The target is the arginine transport ATP-binding protein ArtM from Promicromonosporaceae.

Target sequence: MNALVEVTAASRTHGTVQVLAPTSLCLGAGQGAAVVGANGAGKSTLLRLVAGTDTPTAGTVTVLGLAAVDARLRRRTQVSRLLGAAPTYPDLTVAEHLRLVEVAWGGHHPGPGVDEALAGAHLERVRDQYPGELSSGESQLFALALTLYRPAALVLLDEPEQRLDAVWRDVARRLVLAALDRGRTVLAATHDPGLRDALADRGPVVELAAPAR

Starting nanobody, numbered sequentially along the chain: QVQLQESGGGLVMTGGSLRLSCAVSGRPSEILAMAWFRQAPGKEREFVSGMELLVNYKYSADSVKDRFTISRDKTKNTVYLQMNSLKPEDTAVYYCAADVVFEFEEVTDPDDYDYWGQGTQVTVSS

The two are predicted to dock like this:
């Protein structure tokens, strides 16, 4: 029971269509894990089961000592996730979003500060822009940086490298590694070999089997 | 610890207006978002209007967004729902709710709210 995430033979079926074959994963505090597999193998489904926004058809998913659906409600400050478009406020600048996270933590935000976080994400030049003014690559990197700026112990990432060129993928990888170096736990679905290899040095690589049918 | 009390409900004619109040006591500084929900007889509780309190970001259900306005008076620890152009389908028990967790998402799921008031009845007659 020392795992932050424990997935035991969890599967998901919609009607007669299996979207996630039975999958097991144990992720301990401070570890990073990569979820890999072909498109349609169930990577996003596994992340939704761990996030507690979906329920397994069979098997179990335990997060932070609770069933995942209960952890979604009772451990909200301990999980941060990027599982689609990041929710943002269109009337706040990039820097103001990070500041709002800092303020919401009531003076207990462990750092980095807003300027350091923007520098690490290579977003300083767009700090005063609004989310709708960002390029697609800038938007994705902003979404990742904002997700990581919420100082939750567990981070769930669905293809954080998407829409990024090689230079920006390196920035994204370094941001994820910095989070792990600070003692956070990361579960990431990824197609990027660089991120997969970096996470393989920090914990398991889970390769999803093609679902039946 | 956090306590919420609604007031301002009552009977009103179609096209009329009401202003609901939600007084917050106990530990009001811990609240990061507030919302109004409503429940008509035989229906599930549904989101009406919400407000993130750090930057006063407001959001409302599409069915009411042109007619209902959420606001607050921080000095009185009170959140309001101004309801204009009322219709019979707005008849319901109205609840205020408070959330102590910050998220950028518009929080419309009642399960994400930690504290609830007892409710106030709004009846819109033709």
């Amino acid at each position: 029971m020392n795992a932050l995430v424990e997935v035991t033979a969890a599967s998901r079926t919609h009607g007669t269509v299996q979207v996630l074959a039975p999958t097991s994963l144990c992720l301990g505090a401070g570890q990073g894990a990569a979820v890999v597999g072909a498109n349609g193998a169930g990577k996003s489904t596994l992340l939704r089961l761990v996030a507690g926004t979906d329920t397994p058809t069979a098997g179990t998913v335990t997060v932070l000592g609770l069933a995942a659906v209960d952890a979604r409600l009772r451990r909200r400050t301990q999980v941060s996730r990027l599982l689609g478009a990041a929710p943002t406020y269109p009337d706040l600048t990039v820097a103001e979003h990070l500041r709002l996270v800092e303020v919401a933590w009531g003076g207990h935000h462990p750092g980095p500060g807003v300027d350091e976080a923007l520098a690490g994400a290579h977003l300083e030049r767009v700090r005063d822009q609004y989310p709708g003014e960002l390029s697609s690559g800038e938007s994705q990197l902003f979404a990742l940086a904002l997700t990581l700026y919420r100082p939750a112990a567990l981070v769930l990432l669905d293809e954080p490298e998407q829409r990024l060129d090689a230079v920006w993928r390196d920035v994204a990888r370094r941001l994820v590694l910095a989070a792990l170096d600070r003692g956070r736990t990361v579960l990431a679905a990824t197609h990027d070999p660089g991120l997969r290899d970096a996470l393989a040095d920090r914990g398991p690589v889970v390769e999803l089997a093609a679902p039946a049918r | 610890q956090v306590q919420l009390q609604e007031s301002g409900g009552g009977l009103v004619m179609t096209g009329g207006s009401l202003r609901l109040s939600c007084a917050v006591s106990g530990r009001p500084s811990e609240i990061l978002a507030m919302a109004w929900f409503r429940q008509a007889p035989g229906k599930e509780r549904e989101f009406v209007s919400g407000m993130e309190l750090l930057v006063n970001y407001k959001y409302s259900a599409d069915s009411v967004k042109d007619r209902f306005t959420i606001s607050r008076d921080k000095t009185k620890n009170t959140v309001y729902l101004q309801m204009n152009s009322l219709k019979p389908e707005d008849t319901a028990v109205y609840y205020c709710a408070a959330d102590v967790v910050f998220e950028f998402e518009e929080v419309t799921d009642p399960d994400d709210y930690d504290y609830w008031g007892q409710g106030t009845q709004v009846t819109v007659s033709s």

All structures and effects on binding described here are computational predictions, not measurements.

## Round 1: V101I/F104S

With V101I/F104S in the binder's CDR3, predicted binding is much weaker. Originally, binder V101 rests against target R76 and T77, while F104 sits in a largely hydrophobic pocket formed by target P87, Y89, H97, L100, V101 and L146. The variant cannot be placed reliably, plausibly because a small, polar serine leaves that pocket empty. The starting design remains the current lead.

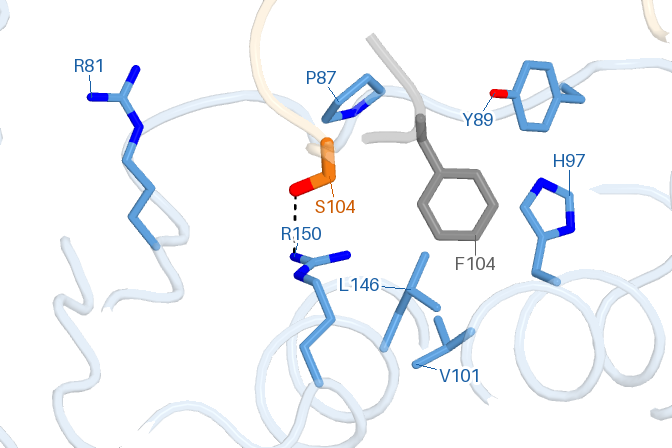
F104S near target P87, Y89, H97 and L146, with the old side chain in gray, the new one in orange and target residues in blue. Only one of the repeated predictions is pictured each time, with dashes for its possible hydrogen bonds; some don't hold up in repeat predictions, and the text doesn't count them.

## Round 2: F104I/D109E

F104I/D109E is predicted to diminish binding and is not kept. Isoleucine stays in the pocket and reaches target T88, but loses P87 and L100, suggesting that a branched chain fits less well than a flat ring. E109 drops the salt bridge that D109 makes with target R72. New contacts from binder Y57 to target P90 and from binder F102 to target V101 do not compensate.

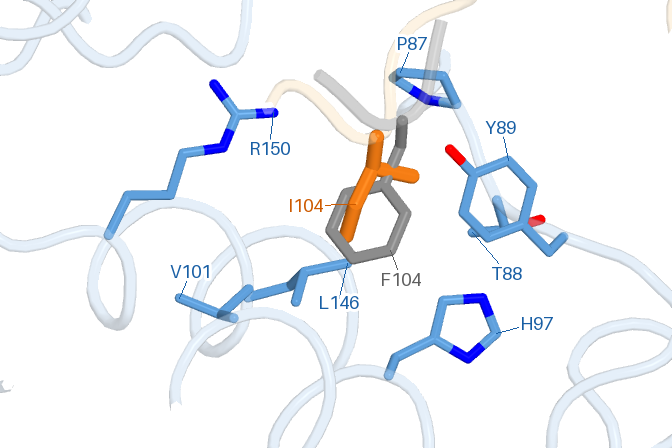
F104I with target P87, T88, Y89 and H97.

## Round 3: Y57M/F104I

The modelled interaction gets much weaker with Y57M/F104I. In the current lead, Y57 of CDR2 lies against target Y89, which also borders the F104 pocket. The variant has no dependable binding geometry. F104I does retain one in round 2, so removing both aromatic neighbours of Y89 may compound the damage.

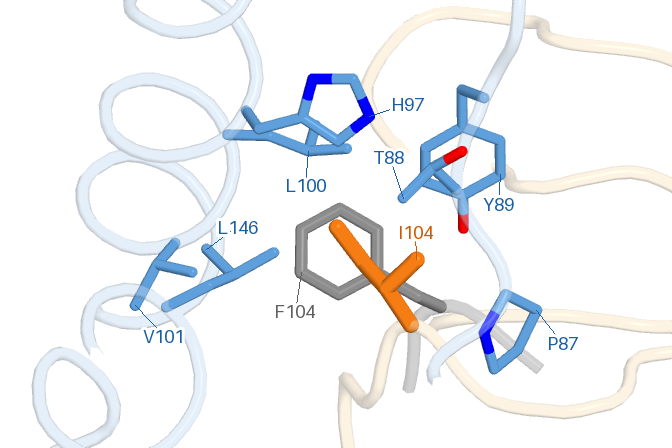
F104I among target Y89, H97, L100 and L146.

## Round 4: F102W/F104T

For F102W/F104T, the predicted effect is strongly negative. Binder F102 normally covers L100 and A104 on a target helix, next to the F104 pocket. Tryptophan may be too bulky for this surface and threonine too small for the pocket, but without a trustworthy model of the complex neither idea can be checked.

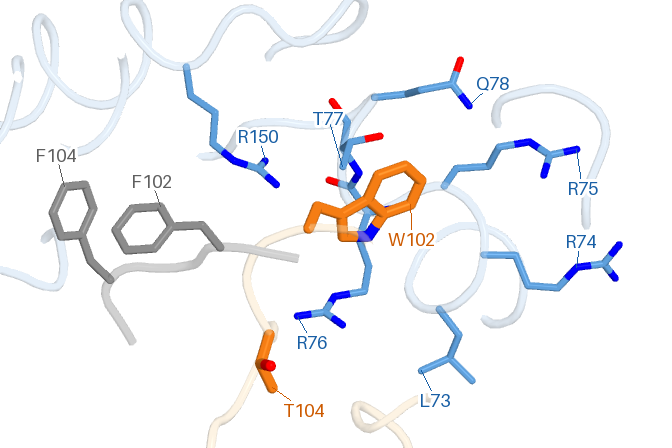
F102W/F104T superimposed on the current lead's pose, with target L73, R76, T77 and R150.

## Round 5: V101E/D112E

V101E/D112E is expected to diminish binding sharply. Binder V101 contacts target R76 and T77, while binder D112 forms a salt bridge with R72 and both touches R76 and shares a backbone hydrogen bond with it. Glutamates might seem suited to these arginines, yet no reliable arrangement emerges. Side-chain shape and length probably matter here alongside charge.

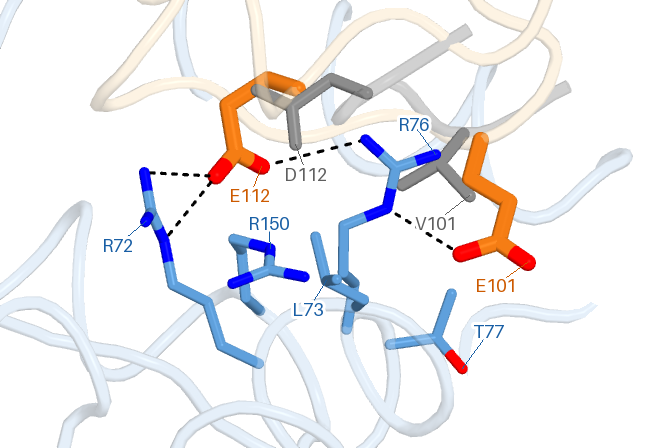
V101E/D112E beside target R72, L73, R76 and T77.

## Round 6: L54W/Y57E

Predicted binding is far weaker after the CDR2 mutations L54W/Y57E. Binder L54 lies on target L100, V103 and A104, and Y57 on target Y89. The variant's position is uncertain; tryptophan could crowd the helix, while glutamate offers Y89 little nonpolar surface.

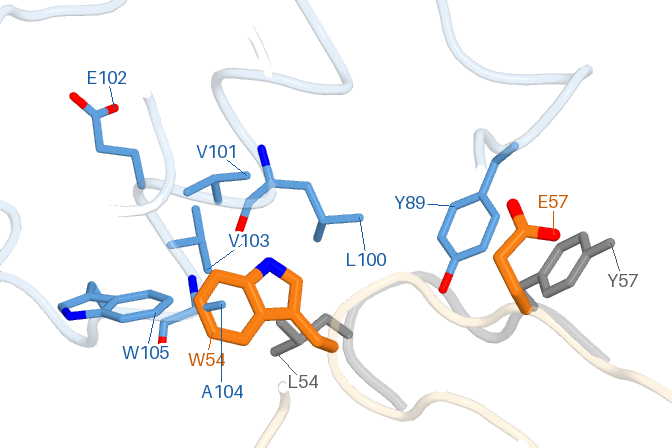
L54W/Y57E overlaid on the current lead's pose, with target Y89, L100, V103 and A104.

## Round 7: L32K/E106K

L32K/E106K is predicted to boost binding, and this variant becomes the current lead. The contacts do not explain the gain. Binder position 32, in CDR1, only grazes target A104 before and after, position 106 has no persistent partner in either form, and L54 loses its contact with target V103. The binder becomes more positively charged, but whether that matters is unresolved.

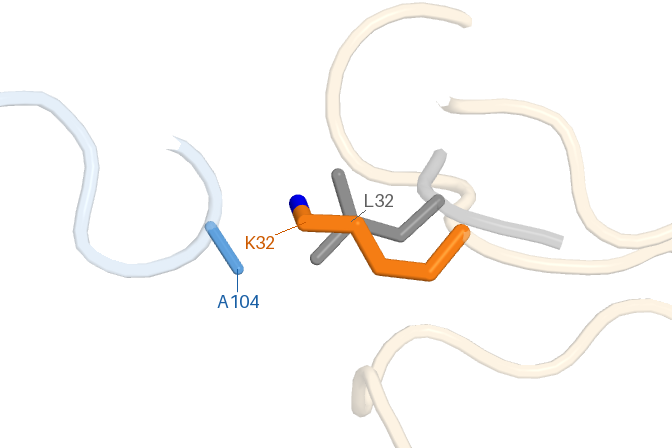
L32K next to target A104.

## Round 8: Y57W/D112K

With Y57W/D112K, the modelled interaction gets far weaker than that of the new lead. Tryptophan enlarges the ring facing target Y89, and lysine replaces the aspartate that pairs with target R72 and hydrogen-bonds to R76. No convincing complex results. Repulsion between lysine and these arginines is a reasonable inference, though tryptophan may contribute.

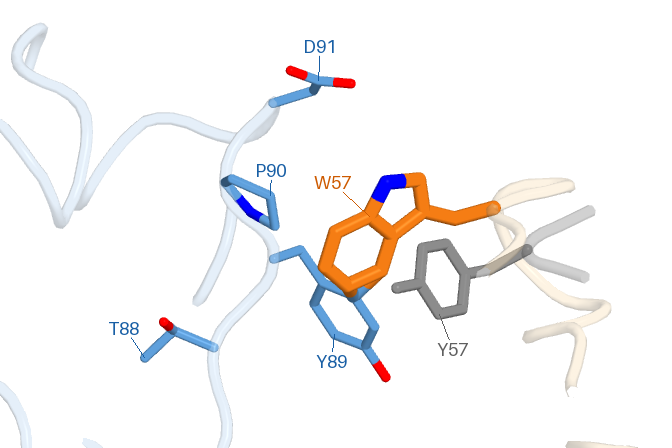
Y57W beside target T88, Y89, P90 and D91.

## Round 9: L54T/F104Y

The predicted effect of L54T/F104Y is large and negative. Threonine offers less hydrophobic surface to target L100 and A104 than leucine does, and tyrosine adds a hydroxyl to the ring in the pocket. Burying that hydroxyl could be costly, although the variant's placement is too uncertain to show this.

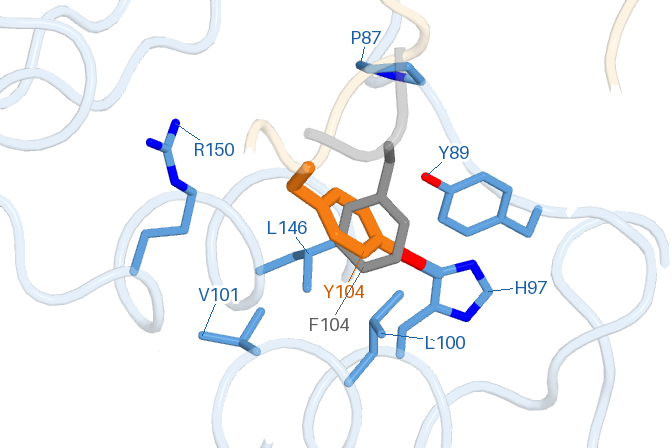
F104Y with target Y89, H97, L100 and L146.

## Round 10: L54A/V101Y

L54A/V101Y makes predicted binding much weaker. Alanine trims the side chain that meets target L100 and A104, while tyrosine puts a large ring where the binder's compact valine meets target R76 and T77. A gap at one site or crowding at the other could explain why no clear binding mode appears.

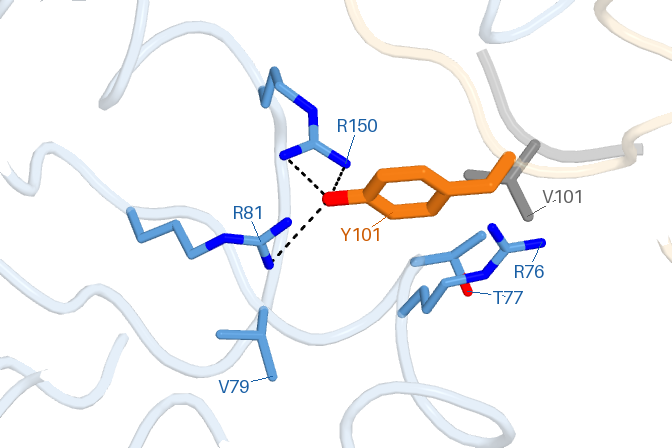
Binder V101Y near target R76, T77, R81 and R150.

## Round 11: L54I/F104M

The modelled interaction gets weaker with L54I/F104M. I54 keeps target L100 and A104 and regains V103. M104 preserves most pocket contacts and adds a backbone hydrogen bond to target Y89, but no longer reaches target V101. Binder D114 also gains a salt bridge with target R76. Despite these additions, flexible methionine may fill the pocket less effectively than phenylalanine.

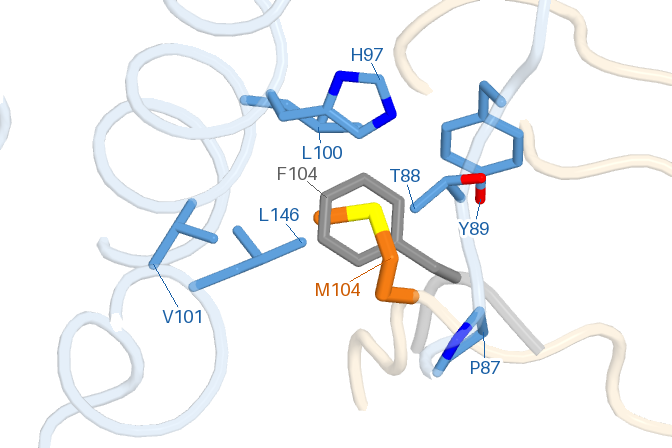
F104M among target P87, Y89, H97, V101 and L146.

## Round 12: K32L/F104Q

K32L/F104Q is predicted to diminish binding greatly. The first mutation restores the original leucine at a position that only brushes target A104; the second brings a polar amide to the pocket. Because the starting design adopts a defined pose with L32 and this variant does not, glutamine is the likelier cause.

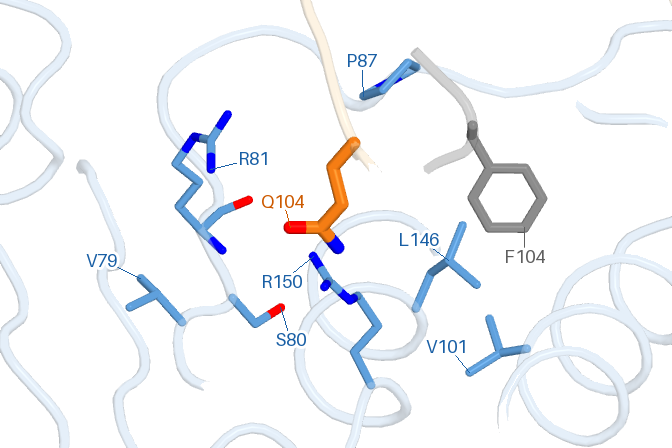
F104Q mapped onto the current lead's pose, with target P87, V101, L146 and R150.

## Round 13: L54F/V55G

For L54F/V55G, predicted binding is far weaker. In the current lead, L54 touches target L100 and A104, and V55 touches target Y89 and L100. The variant cannot be positioned with confidence. Glycine removes a hydrophobic side chain and may loosen CDR2, while phenylalanine may fit poorly against the helix.

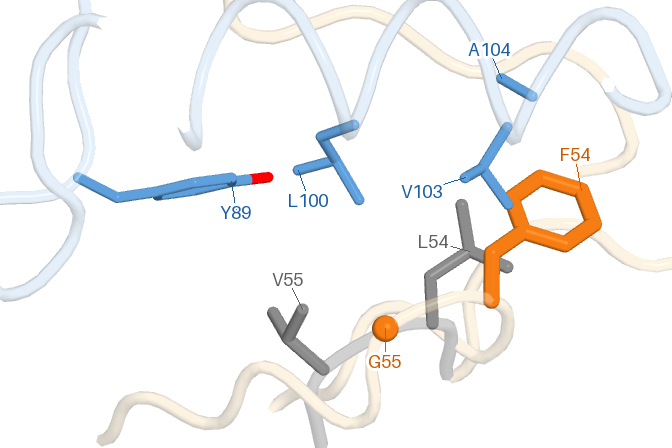
L54F/V55G facing target Y89, L100, V103 and A104.

## Round 14: F104I/D109E

F104I/D109E, now on the L32K/E106K background, again has a negative predicted effect. I104 gains target T88 and a backbone hydrogen bond to Y89, but gives up target P87 and V101, the latter now contacted by binder F102. E109 again fails to keep the salt bridge to target R72. The repetition is consistent with a preference for phenylalanine in the pocket, without separating the two mutations.

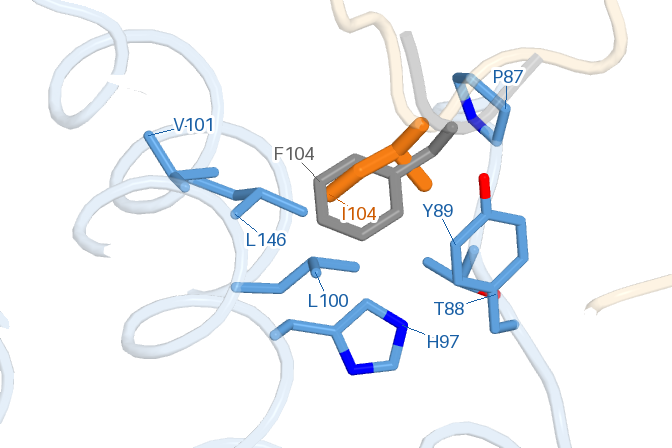
F104I alongside target P87, T88, Y89 and V101.

## Round 15: Y57R/D109K

The modelled interaction gets stronger with Y57R/D109K, and both mutations join the current lead. R57 still lies against target Y89 and adds a salt bridge with D91, a combination suited to arginine's long chain and charged tip. K109 gives up the salt bridge to target R72, which therefore appears dispensable here. Binder K32 now settles against target A104, while L54 loses target L100. The D91 pairing is a plausible source of the gain, though it is not tested alone.

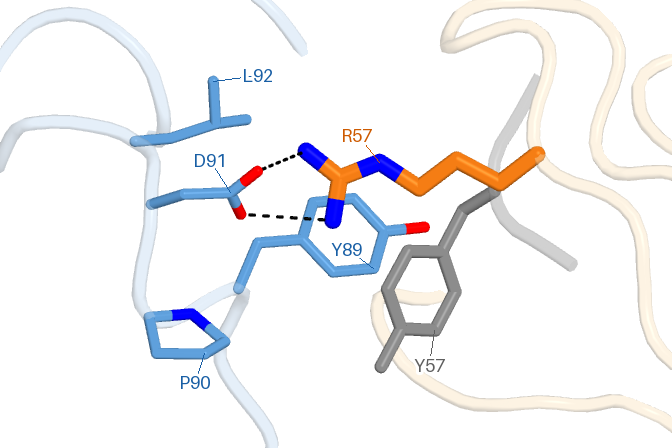
Y57R with target Y89, P90, D91 and L92.

## Round 16: E105I/D111L

Predicted binding is weaker with E105I/D111L, so the current lead is unchanged. I105 touches target P87, as glutamate does, while L111 trades contact with target L73 for a backbone hydrogen bond to R72. Binder F102 gains contact with target Y89, and binder E103 a salt bridge with R81. These changes do not readily explain the decline, though removing negative charge near the target's arginines may contribute.

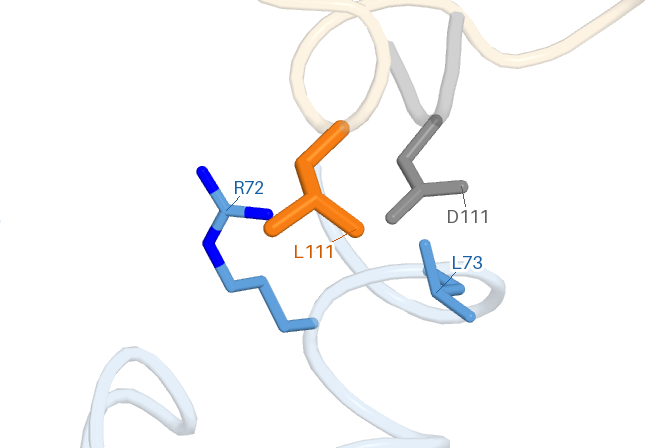
D111L beside target R72 and L73.

## Round 17: E52Q/F102L

E52Q/F102L has a positive predicted effect and is carried forward. Q52 loses the hydrogen bond and most of the contact that E52 has with target Y89. L102 retains target L100 and A104, and adds target V101 and a backbone hydrogen bond to R150. Elsewhere, binder K32 hydrogen-bonds to the backbone of target A104, E103 gains a backbone hydrogen bond to target Y89, and F104 reaches target T88. The smaller leucine may let CDR3 seat more closely, but the gain can only be assigned to the pair.

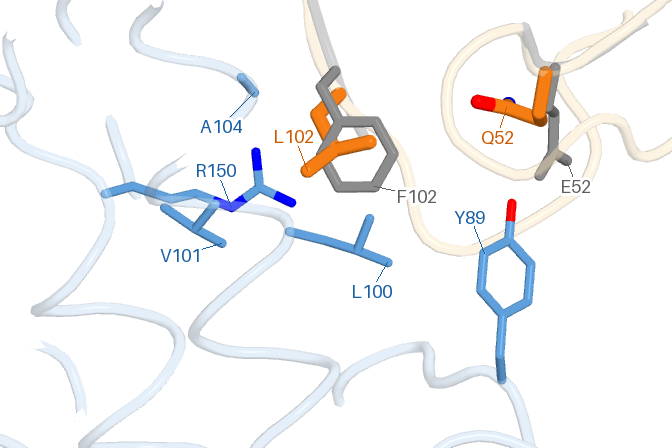
E52Q/F102L with target Y89, L100, V101, A104 and R150.

## The resulting design

The best design carries L32K/E52Q/Y57R/F102L/E106K/D109K. Its predicted binding is far stronger than that of the starting nanobody, and its interface is modelled with moderate confidence.

Final sequence: QVQLQESGGGLVMTGGSLRLSCAVSGRPSEIKAMAWFRQAPGKEREFVSGMQLLVNRKYSADSVKDRFTISRDKTKNTVYLQMNSLKPEDTAVYYCAADVVLEFEKVTKPDDYDYWGQGTQVTVSS

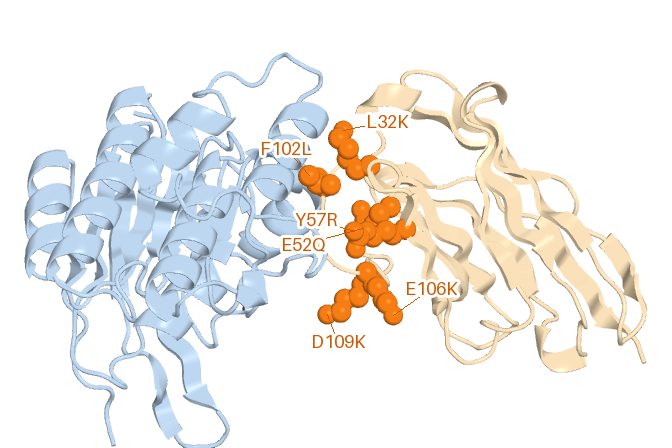
The final complex, with the target in pale blue, the binder in pale orange and side chains that differ from the start as orange spheres.

## What the target favors

Because the mutations come in pairs, preferences at single positions are inferences. The predictions most consistently favor phenylalanine at binder position 104, in the pocket lined by target Y89, H97, L100, V101 and L146. Every variant that replaces it fares worse, whether the substitute is polar, aliphatic or tyrosine. Around it they favor medium-sized hydrophobic side chains, with binder L54, V55 and L102 together covering target Y89 and the helix from L100 to A104, and binder V101 lying against R76.

At the polar margins, the predictions favor arginine at binder position 57, spanning target Y89 and D91, and accommodate lysine at 32, 106 and 109. The target's arginines are met by acidic binder residues, with D99, E103 and D114 pairing with R76, and D112 with R72. Binder E105 and D111 also appear worth keeping. Besides replacing F104, the changes that the predictions argue against in the binder are bulky or much smaller residues at 54, glycine at 55, a large or charged residue at 101, and lengthening D112 or reversing its charge.